The target is a protein-tyrosine-phosphatase from Pseudomonadota.

Target sequence: MFDSVLVVCAGNICRSPTGEYVLKQKLEGKNIKVSSAGLTALEGKPADATAKQIAQANGVNMDAHQGRQLTSALVAQNSVILVMEERHLNDVHAHYPEARGKTFLLGKWINNAEIPDPYRQSQEAFEHVYTLIDSACSAWQKYL

Starting antibody Fv, numbered sequentially along each chain, with H: and L: marking heavy and light residues and target residues left unprefixed: VH: QVQLQESGPGLVKPSETLSLTCTVSGFSVSSYALHWVRQAPGKGLEWLGVIDAKGNTNYNTPFTSRLTISVDTSKNQFSLKLSSVTAADTAVYYCARENDYAFDHWGQGTLVTVSS VL: EIVLTQSPDFQSVTPKEKVTITCRASQSLFYLLHWYQQKPDQSPKLLIKHASESVSGIPSRFSGSGSGTDFTLTINSLEAEDAATYYCQQDTEFKVTFGQGTKLEIK

Here is the predicted structure of the unmutated complex.
């Protein structure tokens, strides 16, 4: 039984804010807290402008997001941690041993898909990543 | 088959604008983030700035007032303009392509000398 | 600004020796550290990406290790053609920085 989910990527401006806000919307009506953080976060920065535009076009508003660094306190406060890539999983396990057993790929239920970093890439790349995140979050609904 | 090639004048007078073009082949300038890096004679590598696949730029702090990076998609080129140059801007200038945070392809470099 | 400090600045080496070069970051990069080789009068060439990931066309004697703040480039059985300057690089916090370089010369 999970009551808190932390979505993690590298910078906390492109992928994990999208995962946070998409998953929040899909879990509306459940008593589950969703938040996000970054491994090397852009502290205090808003979500990427392109990521916000694409989310907004899909009815998801990320204007309130501010980048924040992953900490041991955040790891401890969340019952599930969702990461974008296998190397993120390995890094979380190495730096936060207490996260072992509660850290999974966001794409776990879509064939263990890794979600690529669209940072500095085209609008098409951001659209592709949004589609992957949306599919991954939909698949997580039945397990949360 | 991915290639980048710098071109432009090798000599620029102090206080003038240094202008370089990077012509790319084997990929589109609109598909990758593209960087300018320079190296003063006998010195290390110095990052100047980036233009991303959408045309957004980010410049190294000392250059924010003097540097413009732009793209011409019709010619598959991107450009550097550095205004108000001094002798301290004498360097070999490289263009480079970013793929997943690393610079996987570099141009051959072009020496620009700032001298009266 | 993230500072990358390489060690040593310079090393005179004998062929077939094992060589290690270190790069220390002023804050954690996790795996986001890359290595380049620059031979005299040439442009830099990517050797290792993401701390330890091999790059196509690079000889297997080059390997990378480390994470967080401490990273190592290893050349197993140095060859004469490996005489060059080596740079580490990071791209986090919107800005790119390079280490100051490590020059290897053949004895």
């Amino acid at each position: 039984m999970f009551d808190s989910v932390l979505v993690v990527c590298a910078g906390n401006i492109c992928r994990s804010p999208t995962g946070e806000y998409v998953l929040k919307q899909k879990l509306e009506g459940k008593n589950i807290k969703v938040s996000s953080a970054g491994l090397t976060a852009l502290e205090g920065k808003p979500a990427d402008a392109t990521a916000k535009q694409i989310a907004q076009a899909n009815g998801v508003n990320m204007d309130a997001h501010q980048g924040r660094q992953l900490t041991s306190a955040l790891v401890a406060q969340n019952s599930v941690i969702l990461v974008m890539e296998e190397r993120h999983l390995n890094d979380v396990h190495a730096h936060y041993p207490e996260a072992r057993g509660k850290t999974f790929l966001l794409g776990k239920w879509i064939n263990n898909a890794e979600i690529p970093d669209p940072y500095r890439q085209s609008q098409e790349a951001f659209e592709h990543v949004y589609t992957l995140i949306d599919s991954a979050c939909s698949a997580w609904q039945k397990y949360l | 088959q991915v290639q980048l090639q710098e071109s432009g004048p090798g000599l620029v007078k102090p206080s003038e604008t240094l202008s370089l073009t990077c012509t790319v082949s084997g990929f589109s300038v609109s598909s990758y983030a593209l960087h300018w890096v320079r190296q003063a004679p006998g010195k290390g590598l110095e990052w100047l700035g980036v233009i991303d696949a959408k045309g957004n730029t980010n410049y190294n702090t000392p250059f924010t007032s003097r540097l413009t990076i732009s793209v011409d998609t019709s010619k598959n080129q991107f450009s550097l303009k550095l205004s108000s140059v001094t002798a301290a801007d004498t360097a070999v200038y490289y263009c480079a392509r970013e793929n997943d945070y690393a610079f996987d392809h570099w141009g051959q470099g072009t020496l620009v000398t700032v001298s009266s | 600004e993230i500072v990358l400090t390489q060690s040593p600045d310079f090393q005179s080496v004998t062929p077939k020796e094992k060589v290690t070069i270190t790069c220390r970051a002023s804050q954690s990069l996790f795996y986001l550290l890359h290595w380049y080789q620059q031979k005299p009068d040439q442009s830099p060439k990517l050797l290792i990406k993401h701390a330890s990931e091999s790059v196509s066309g690079i000889p297997s004697r080059f390997s990378g290790s480390g994470s967080g703040t401490d990273f190592t480039l290893t050349i197993n059985s140095l060859e004469a053609e490996d005489a060059a300057t080596y740079y580490c690089q990071q791209d986090t916090e919107f800005k790119v920085t390079f280490g100051q370089g490590t020059k290897l010369e053949i004895k």

None of these antibodies has been made or assayed, so every structure and every effect on binding is a prediction.

What does serine in place of H:Lys54 do to the starting design?

Result: Predicted binding is essentially unchanged, and the start remains the incumbent, the design to beat. In CDR-H2, serine keeps lysine's hydrogen bond to Thr50 and trades packing against that residue for a bond to the Gln121 backbone. Elsewhere, H:Asp100 loses its salt bridge with Arg87. Gains and losses may roughly cancel.

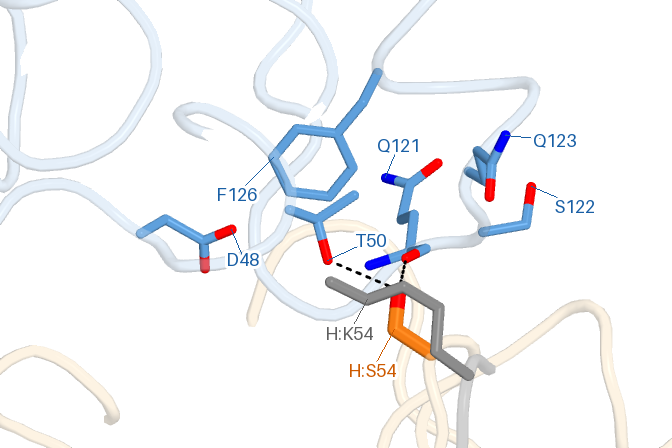
Serine (orange) in place of H:Lys54 (gray), with target residues including Thr50 and Gln121 in blue. Each close-up shows one of several predicted models, with close polar atoms joined by dashes; only those that persist from model to model count as bonds in the text.

How does a charge reversal in CDR-L3 fare, with lysine in place of L:Glu93?

Result: The calculation favors it, and this mutant becomes the incumbent. Glutamate rests against Leu42, whereas lysine hydrogen-bonds to the backbone of Ala41, and neighboring L:Thr92 settles against Thr40. Lysine can donate a hydrogen bond to a backbone carbonyl, as a carboxylate cannot, which may explain the gain.

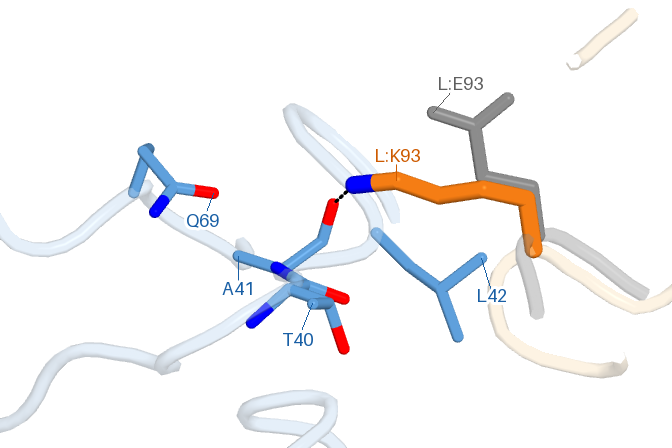
Lysine in place of L:Glu93, with Thr40, Ala41 and Leu42.

And next door, what about glycine in place of L:Phe94?

Result: Predicted binding is improved, and glycine is carried forward. The ring's packing against Ile13, Leu42, Lys45 and Tyr119 disappears, while the backbone hydrogen bond to Arg120 survives. H:Tyr101 gains contact with Tyr119, and H:Asp100 comes near the similarly charged Asp117. These contacts do not readily explain the improvement.

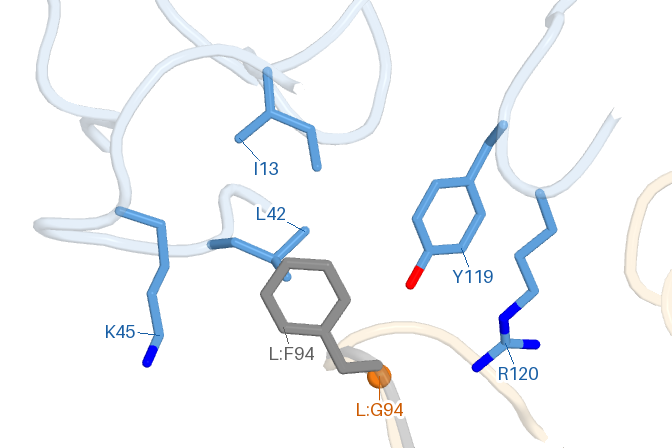
Glycine in place of L:Phe94, with Ile13, Leu42, Tyr119 and Arg120.

In the same loop, what follows from tyrosine in place of L:Asp91?

Result: The replacement is predicted to destabilize the complex, so aspartate stays. Its salt bridge with Arg120 gives way to a hydrogen bond from tyrosine, and H:Glu98 loses its own bridge to that arginine. A bulky neutral ring seems a poor substitute for a compact carboxylate beside this positive charge.

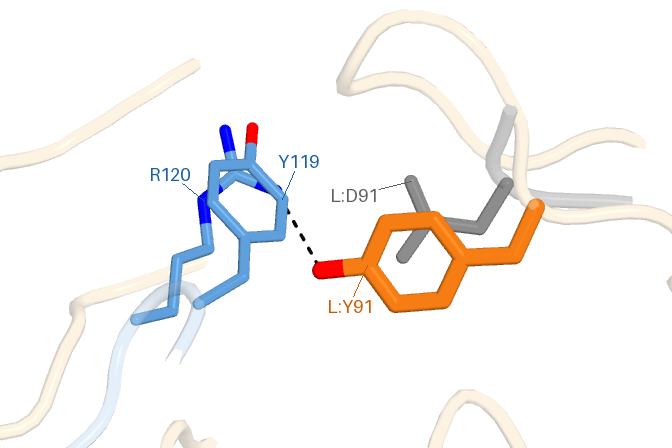
Tyrosine in place of L:Asp91, with Tyr119 and Arg120.

What happens with glycine in place of H:Ala33 together with tryptophan in place of L:Phe30?

Result: The pair is computed to be favorable, and both enter the incumbent. In CDR-H1, alanine's packing against Arg120 becomes a hydrogen bond between backbones. In CDR-L1, tryptophan retains phenylalanine's contacts with Leu39, Asp91 and His95, extends to Val92 and Tyr96, and hydrogen-bonds to the Leu39 backbone. These gains apparently outweigh the contacts CDR-H2 loses with Asp48, Thr50 and Ser122, though this mutant cannot apportion the credit.

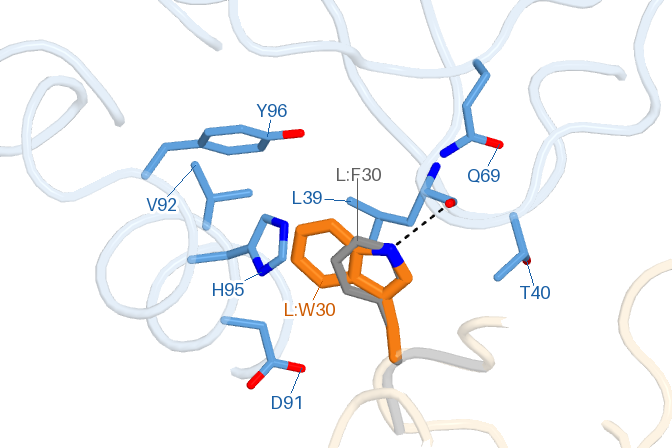
Tryptophan in place of L:Phe30, with Leu39, Val92, His95 and Tyr96.

What is the effect of aspartate in place of L:Leu32, in CDR-L1?

Result: Predicted binding is sharply reduced, and the incumbent stands. Leucine only grazes Ala10 and Thr40, and aspartate only Ala10. Although H:Lys54 regains a salt bridge with Asp48, H:Gly33 loses its bond to Arg120 and L:Trp30 its contact with Val92. Leucine may help shape the loop more than it grips the target.

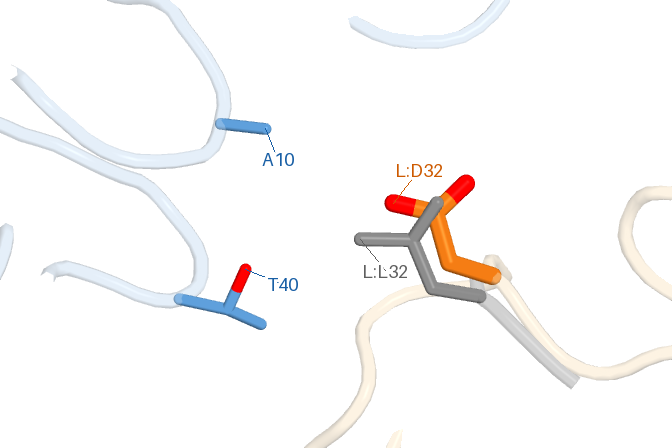
Aspartate in place of L:Leu32, with Ala10 and Thr40.

What if that loop has glutamine in place of L:Trp30 and isoleucine in place of L:Tyr31?

Result: This mutant is strongly disfavored by the calculation and is set aside. It cannot be placed reliably on the target, so its contacts are unknown. In the incumbent, tryptophan covers the patch around Leu39 and His95, while tyrosine lies against helical Arg87 and His88 and hydrogen-bonds to the latter. Removing both rings plausibly removes an anchor, but their separate costs are unresolved.

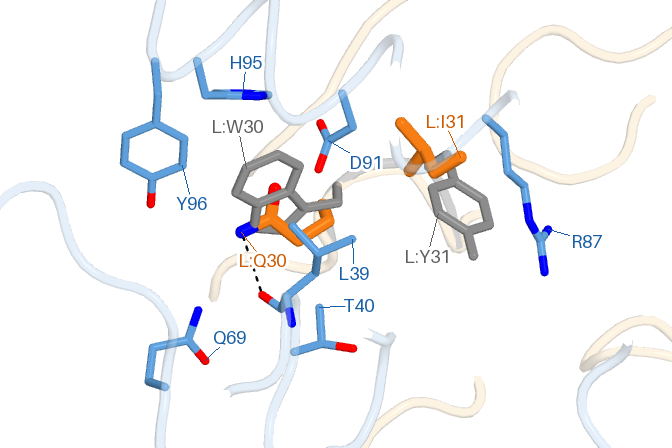
Glutamine in place of L:Trp30 and isoleucine in place of L:Tyr31, with Leu39, Arg87 and His95.

Over in CDR-L2, what comes of phenylalanine in place of L:Ser52?

Result: It is predicted to be deleterious, and serine is retained. Serine brushes Arg87, whereas the ring finds no lasting partner. CDR-H2 gains some packing, but H:Gly33 loses its bond to Arg120, and L:Trp30 leaves Val92 and switches its hydrogen bond from Leu39 to the target's Asp91. The added bulk may shift the overall fit.

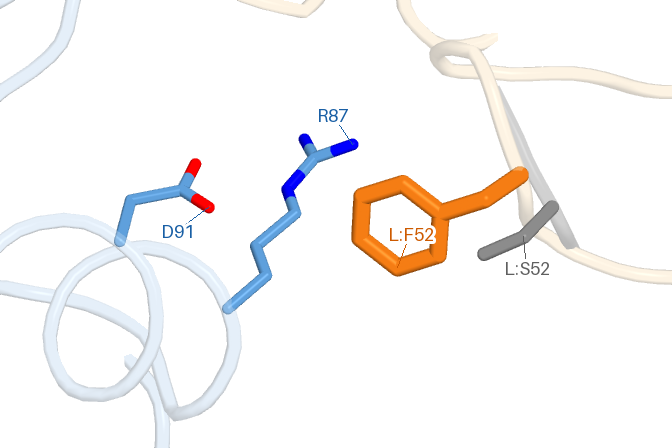
Phenylalanine in place of L:Ser52, with the target's Arg87 and Asp91.

How does the complex respond to glutamine in place of H:Gly33?

Result: The replacement is computed to be highly unfavorable, so glycine stays. No trustworthy bound arrangement emerges for the mutant. Glycine's backbone bonds to that of Arg120, and alanine here packs against the same residue, suggesting room for a methyl group but not for a long side chain.

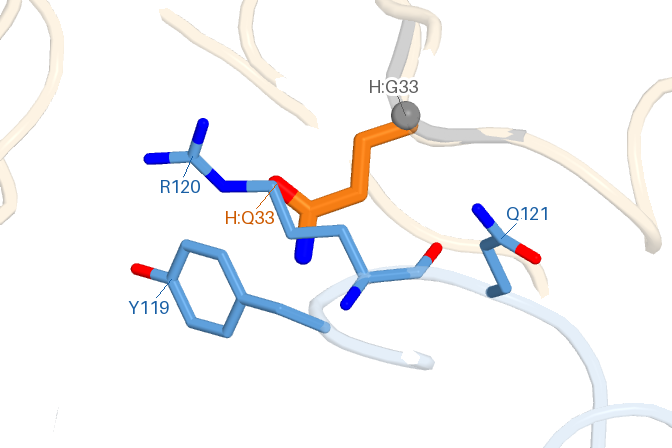
Glutamine in place of H:Gly33, overlaid on the incumbent's pose, with Tyr119, Arg120 and Gln121.

What does one more carbon do in CDR-H2, with isoleucine in place of H:Val50?

Result: Predicted binding is reduced, and the incumbent keeps valine. Both side chains lie against Arg120, so the contacts leave the difference unexplained. Crowding around the arginine is one possibility.

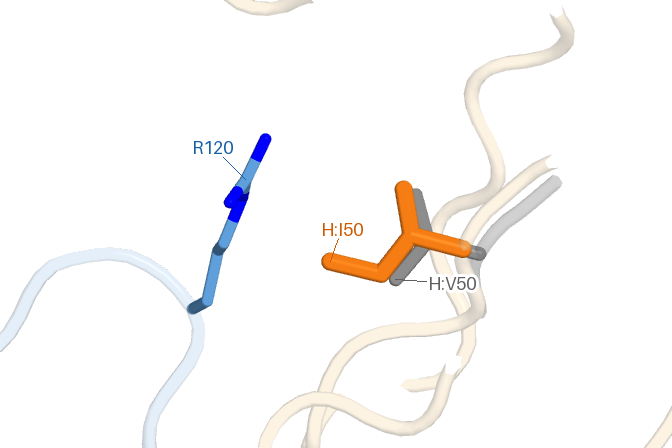
Isoleucine in place of H:Val50, with Arg120.

Back in CDR-L3, how about histidine in place of L:Thr92?

Result: The calculation disfavors it, and threonine remains. Threonine sits against Thr40, while histidine makes no persistent contact. L:Lys93 also loses its bond to Ala41 and L:Trp30 its contact with Val92, although CDR-H2 recovers contacts with Asp48, Thr50 and Ser122. The smaller residue probably lets the light chain seat more closely.

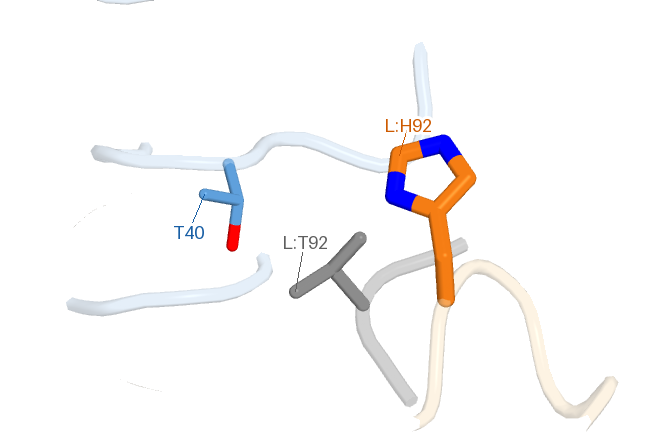
Histidine in place of L:Thr92, with Thr40.

In CDR-H3, what does serine in place of H:Asp100 bring?

Result: It is predicted to be neutral and is not adopted. Aspartate lies near the negative charge of Asp117, whereas serine just skims Gln121. Removing a repulsion sounds helpful, but this one may be weak or screened by solvent.

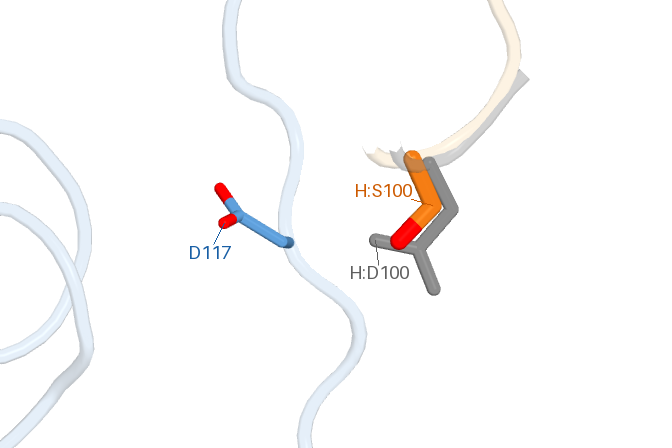
Serine in place of H:Asp100, with Asp117.

What happens with threonine in place of L:Leu32?

Result: This is predicted to destabilize the complex severely, and leucine stays. Of leucine's faint contacts with Ala10 and Thr40, threonine keeps the latter. New packing appears elsewhere against Thr40, Leu42 and Thr50, yet H:Gly33 again loses its Arg120 bond and L:Trp30 its Val92 contact. Since threonine is uncharged, the problem it shares with aspartate is probably the loss of hydrophobic bulk.

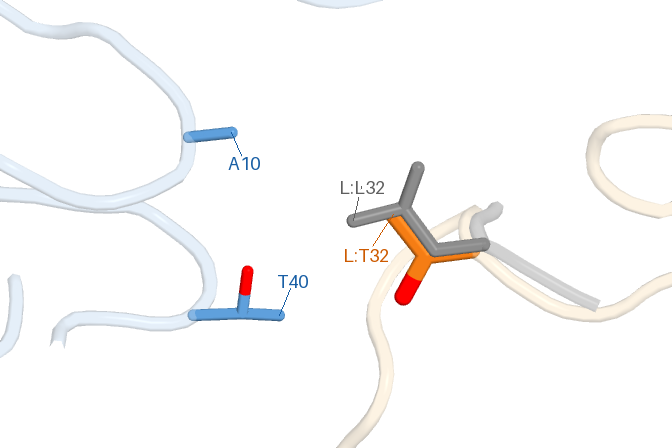
Threonine in place of L:Leu32, with Ala10 and Thr40.

How does a different aromatic compare, tyrosine in place of L:Trp30?

Result: It is computed to be unfavorable, leaving the incumbent as it is. Tyrosine still meets Leu39, Asp91 and His95, and it hydrogen-bonds to Tyr96. However, it lacks the packing against Val92 and Tyr96 and the bond to the Leu39 backbone. The broader indole, with its ring NH, seems the closer match to this patch.

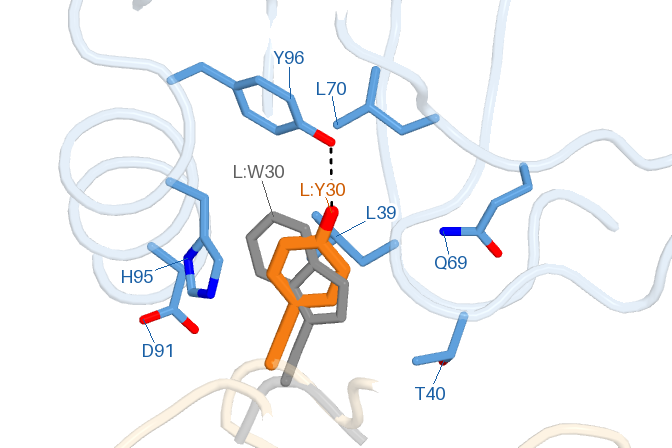
Tyrosine in place of L:Trp30, with Leu39, Asp91, His95 and Tyr96.

What of phenylalanine in place of L:Trp30, combined with leucine in place of L:Lys95?

Result: Predicted binding is reduced, and neither is kept. Phenylalanine touches Leu39, Asp91 and His95 without tryptophan's hydrogen bond or wider reach. Neither residue at position 95 of CDR-L3 steadily engages the target. L:Ser67 gains a bond to the target's Asp91, but H:Gly33 and L:Gly94 lose their backbone bonds to Arg120. The smaller ring is a likely contributor, though leucine may share the cost.

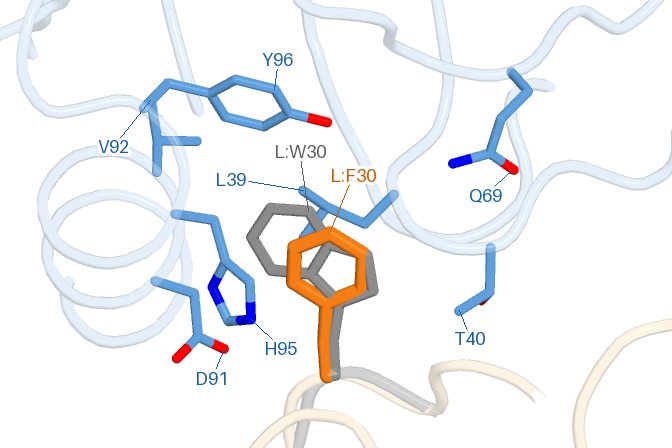
Phenylalanine in place of L:Trp30, with Leu39, Asp91, Val92 and His95.

What does serine in place of H:Lys54 do in the present incumbent?

Result: Here it is predicted to be beneficial, and it is carried forward. In this background lysine hydrogen-bonds to Gln123, and serine restores the bond to Thr50. In the starting design lysine already makes that bond, which may be why the same replacement is neutral there.

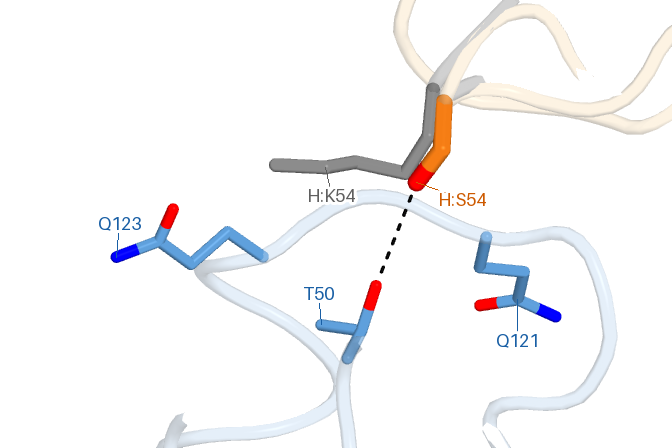
Serine in place of H:Lys54, with Thr50, Gln121 and Gln123.

How does a mutant fare with tyrosine in place of H:Ala102 and glutamine in place of L:Gly94?

Result: Together they are predicted to stabilize the complex, and both are kept. Glutamine preserves the backbone bond to Arg120 and adds packing against Leu42. In CDR-H3, tyrosine, like alanine, has no consistent target contact. H:Asn99 gains a hydrogen bond to Gln121, while L:Lys93 gives up contacts with Thr40 and Gln69. Glutamine could help directly or tyrosine through loop shape, and the two effects cannot be separated.

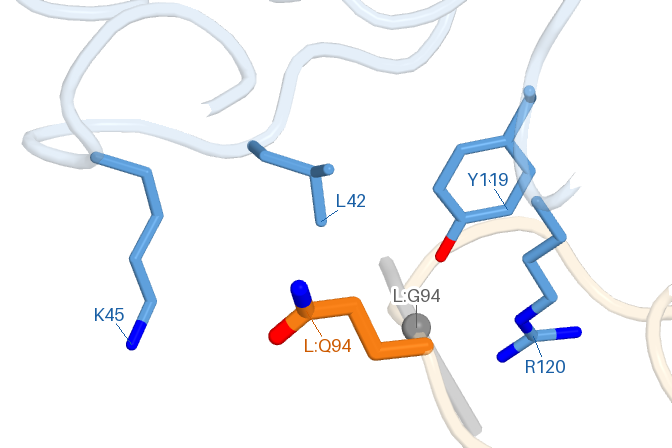
Glutamine in place of L:Gly94, with Leu42, Lys45, Tyr119 and Arg120.

This mutant is the best of the series, with predicted binding greatly improved over the start. It differs by H:Gly33, H:Ser54, H:Tyr102, L:Trp30, L:Lys93 and L:Gln94.

Its sequence: VH: QVQLQESGPGLVKPSETLSLTCTVSGFSVSSYGLHWVRQAPGKGLEWLGVIDASGNTNYNTPFTSRLTISVDTSKNQFSLKLSSVTAADTAVYYCARENDYYFDHWGQGTLVTVSS VL: EIVLTQSPDFQSVTPKEKVTITCRASQSLWYLLHWYQQKPDQSPKLLIKHASESVSGIPSRFSGSGSGTDFTLTINSLEAEDAATYYCQQDTKQKVTFGQGTKLEIK

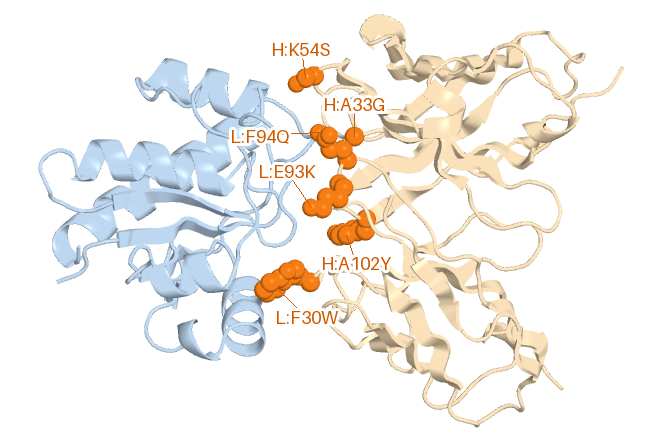
The final complex, with the target pale blue, the binder pale orange and side chains that differ from the start as orange spheres.

What, then, does this target want from a binder? The predictions favor a snug, acidic enclosure for Arg120. H:Glu98 and L:Asp91 supply salt bridges, H:Val50 and H:Asp52 supply packing, and the backbones of H:Gly33, H:Ala53 and L:Gln94 supply hydrogen bonds. Nearby, H:Tyr101 engages Asp117 and Tyr119.

They also favor aromatics along the helical surface from Arg87 to His95. Tryptophan is preferred at L:30, with L:Tyr31 against Arg87 and His88, and with L:His50 and L:Glu53 as polar partners for Arg87. Hydrophobic L:Leu32 is worth preserving despite its scant contact. Around these anchors, the preferred residues are compact L:Thr92 against Thr40, the donor L:Lys93 at the Ala41 backbone and, depending on background, the small hydroxyl of H:Ser54 at Thr50. Position L:94 needs no ring, and its glutamine is supported only in combination with H:Tyr102.

The calculations argue against larger residues at H:33, H:50, L:52 and L:92, against exchanging the L:Asp91 charge for a ring, against short polar residues at L:32, and against stripping CDR-L1 of its aromatic pair.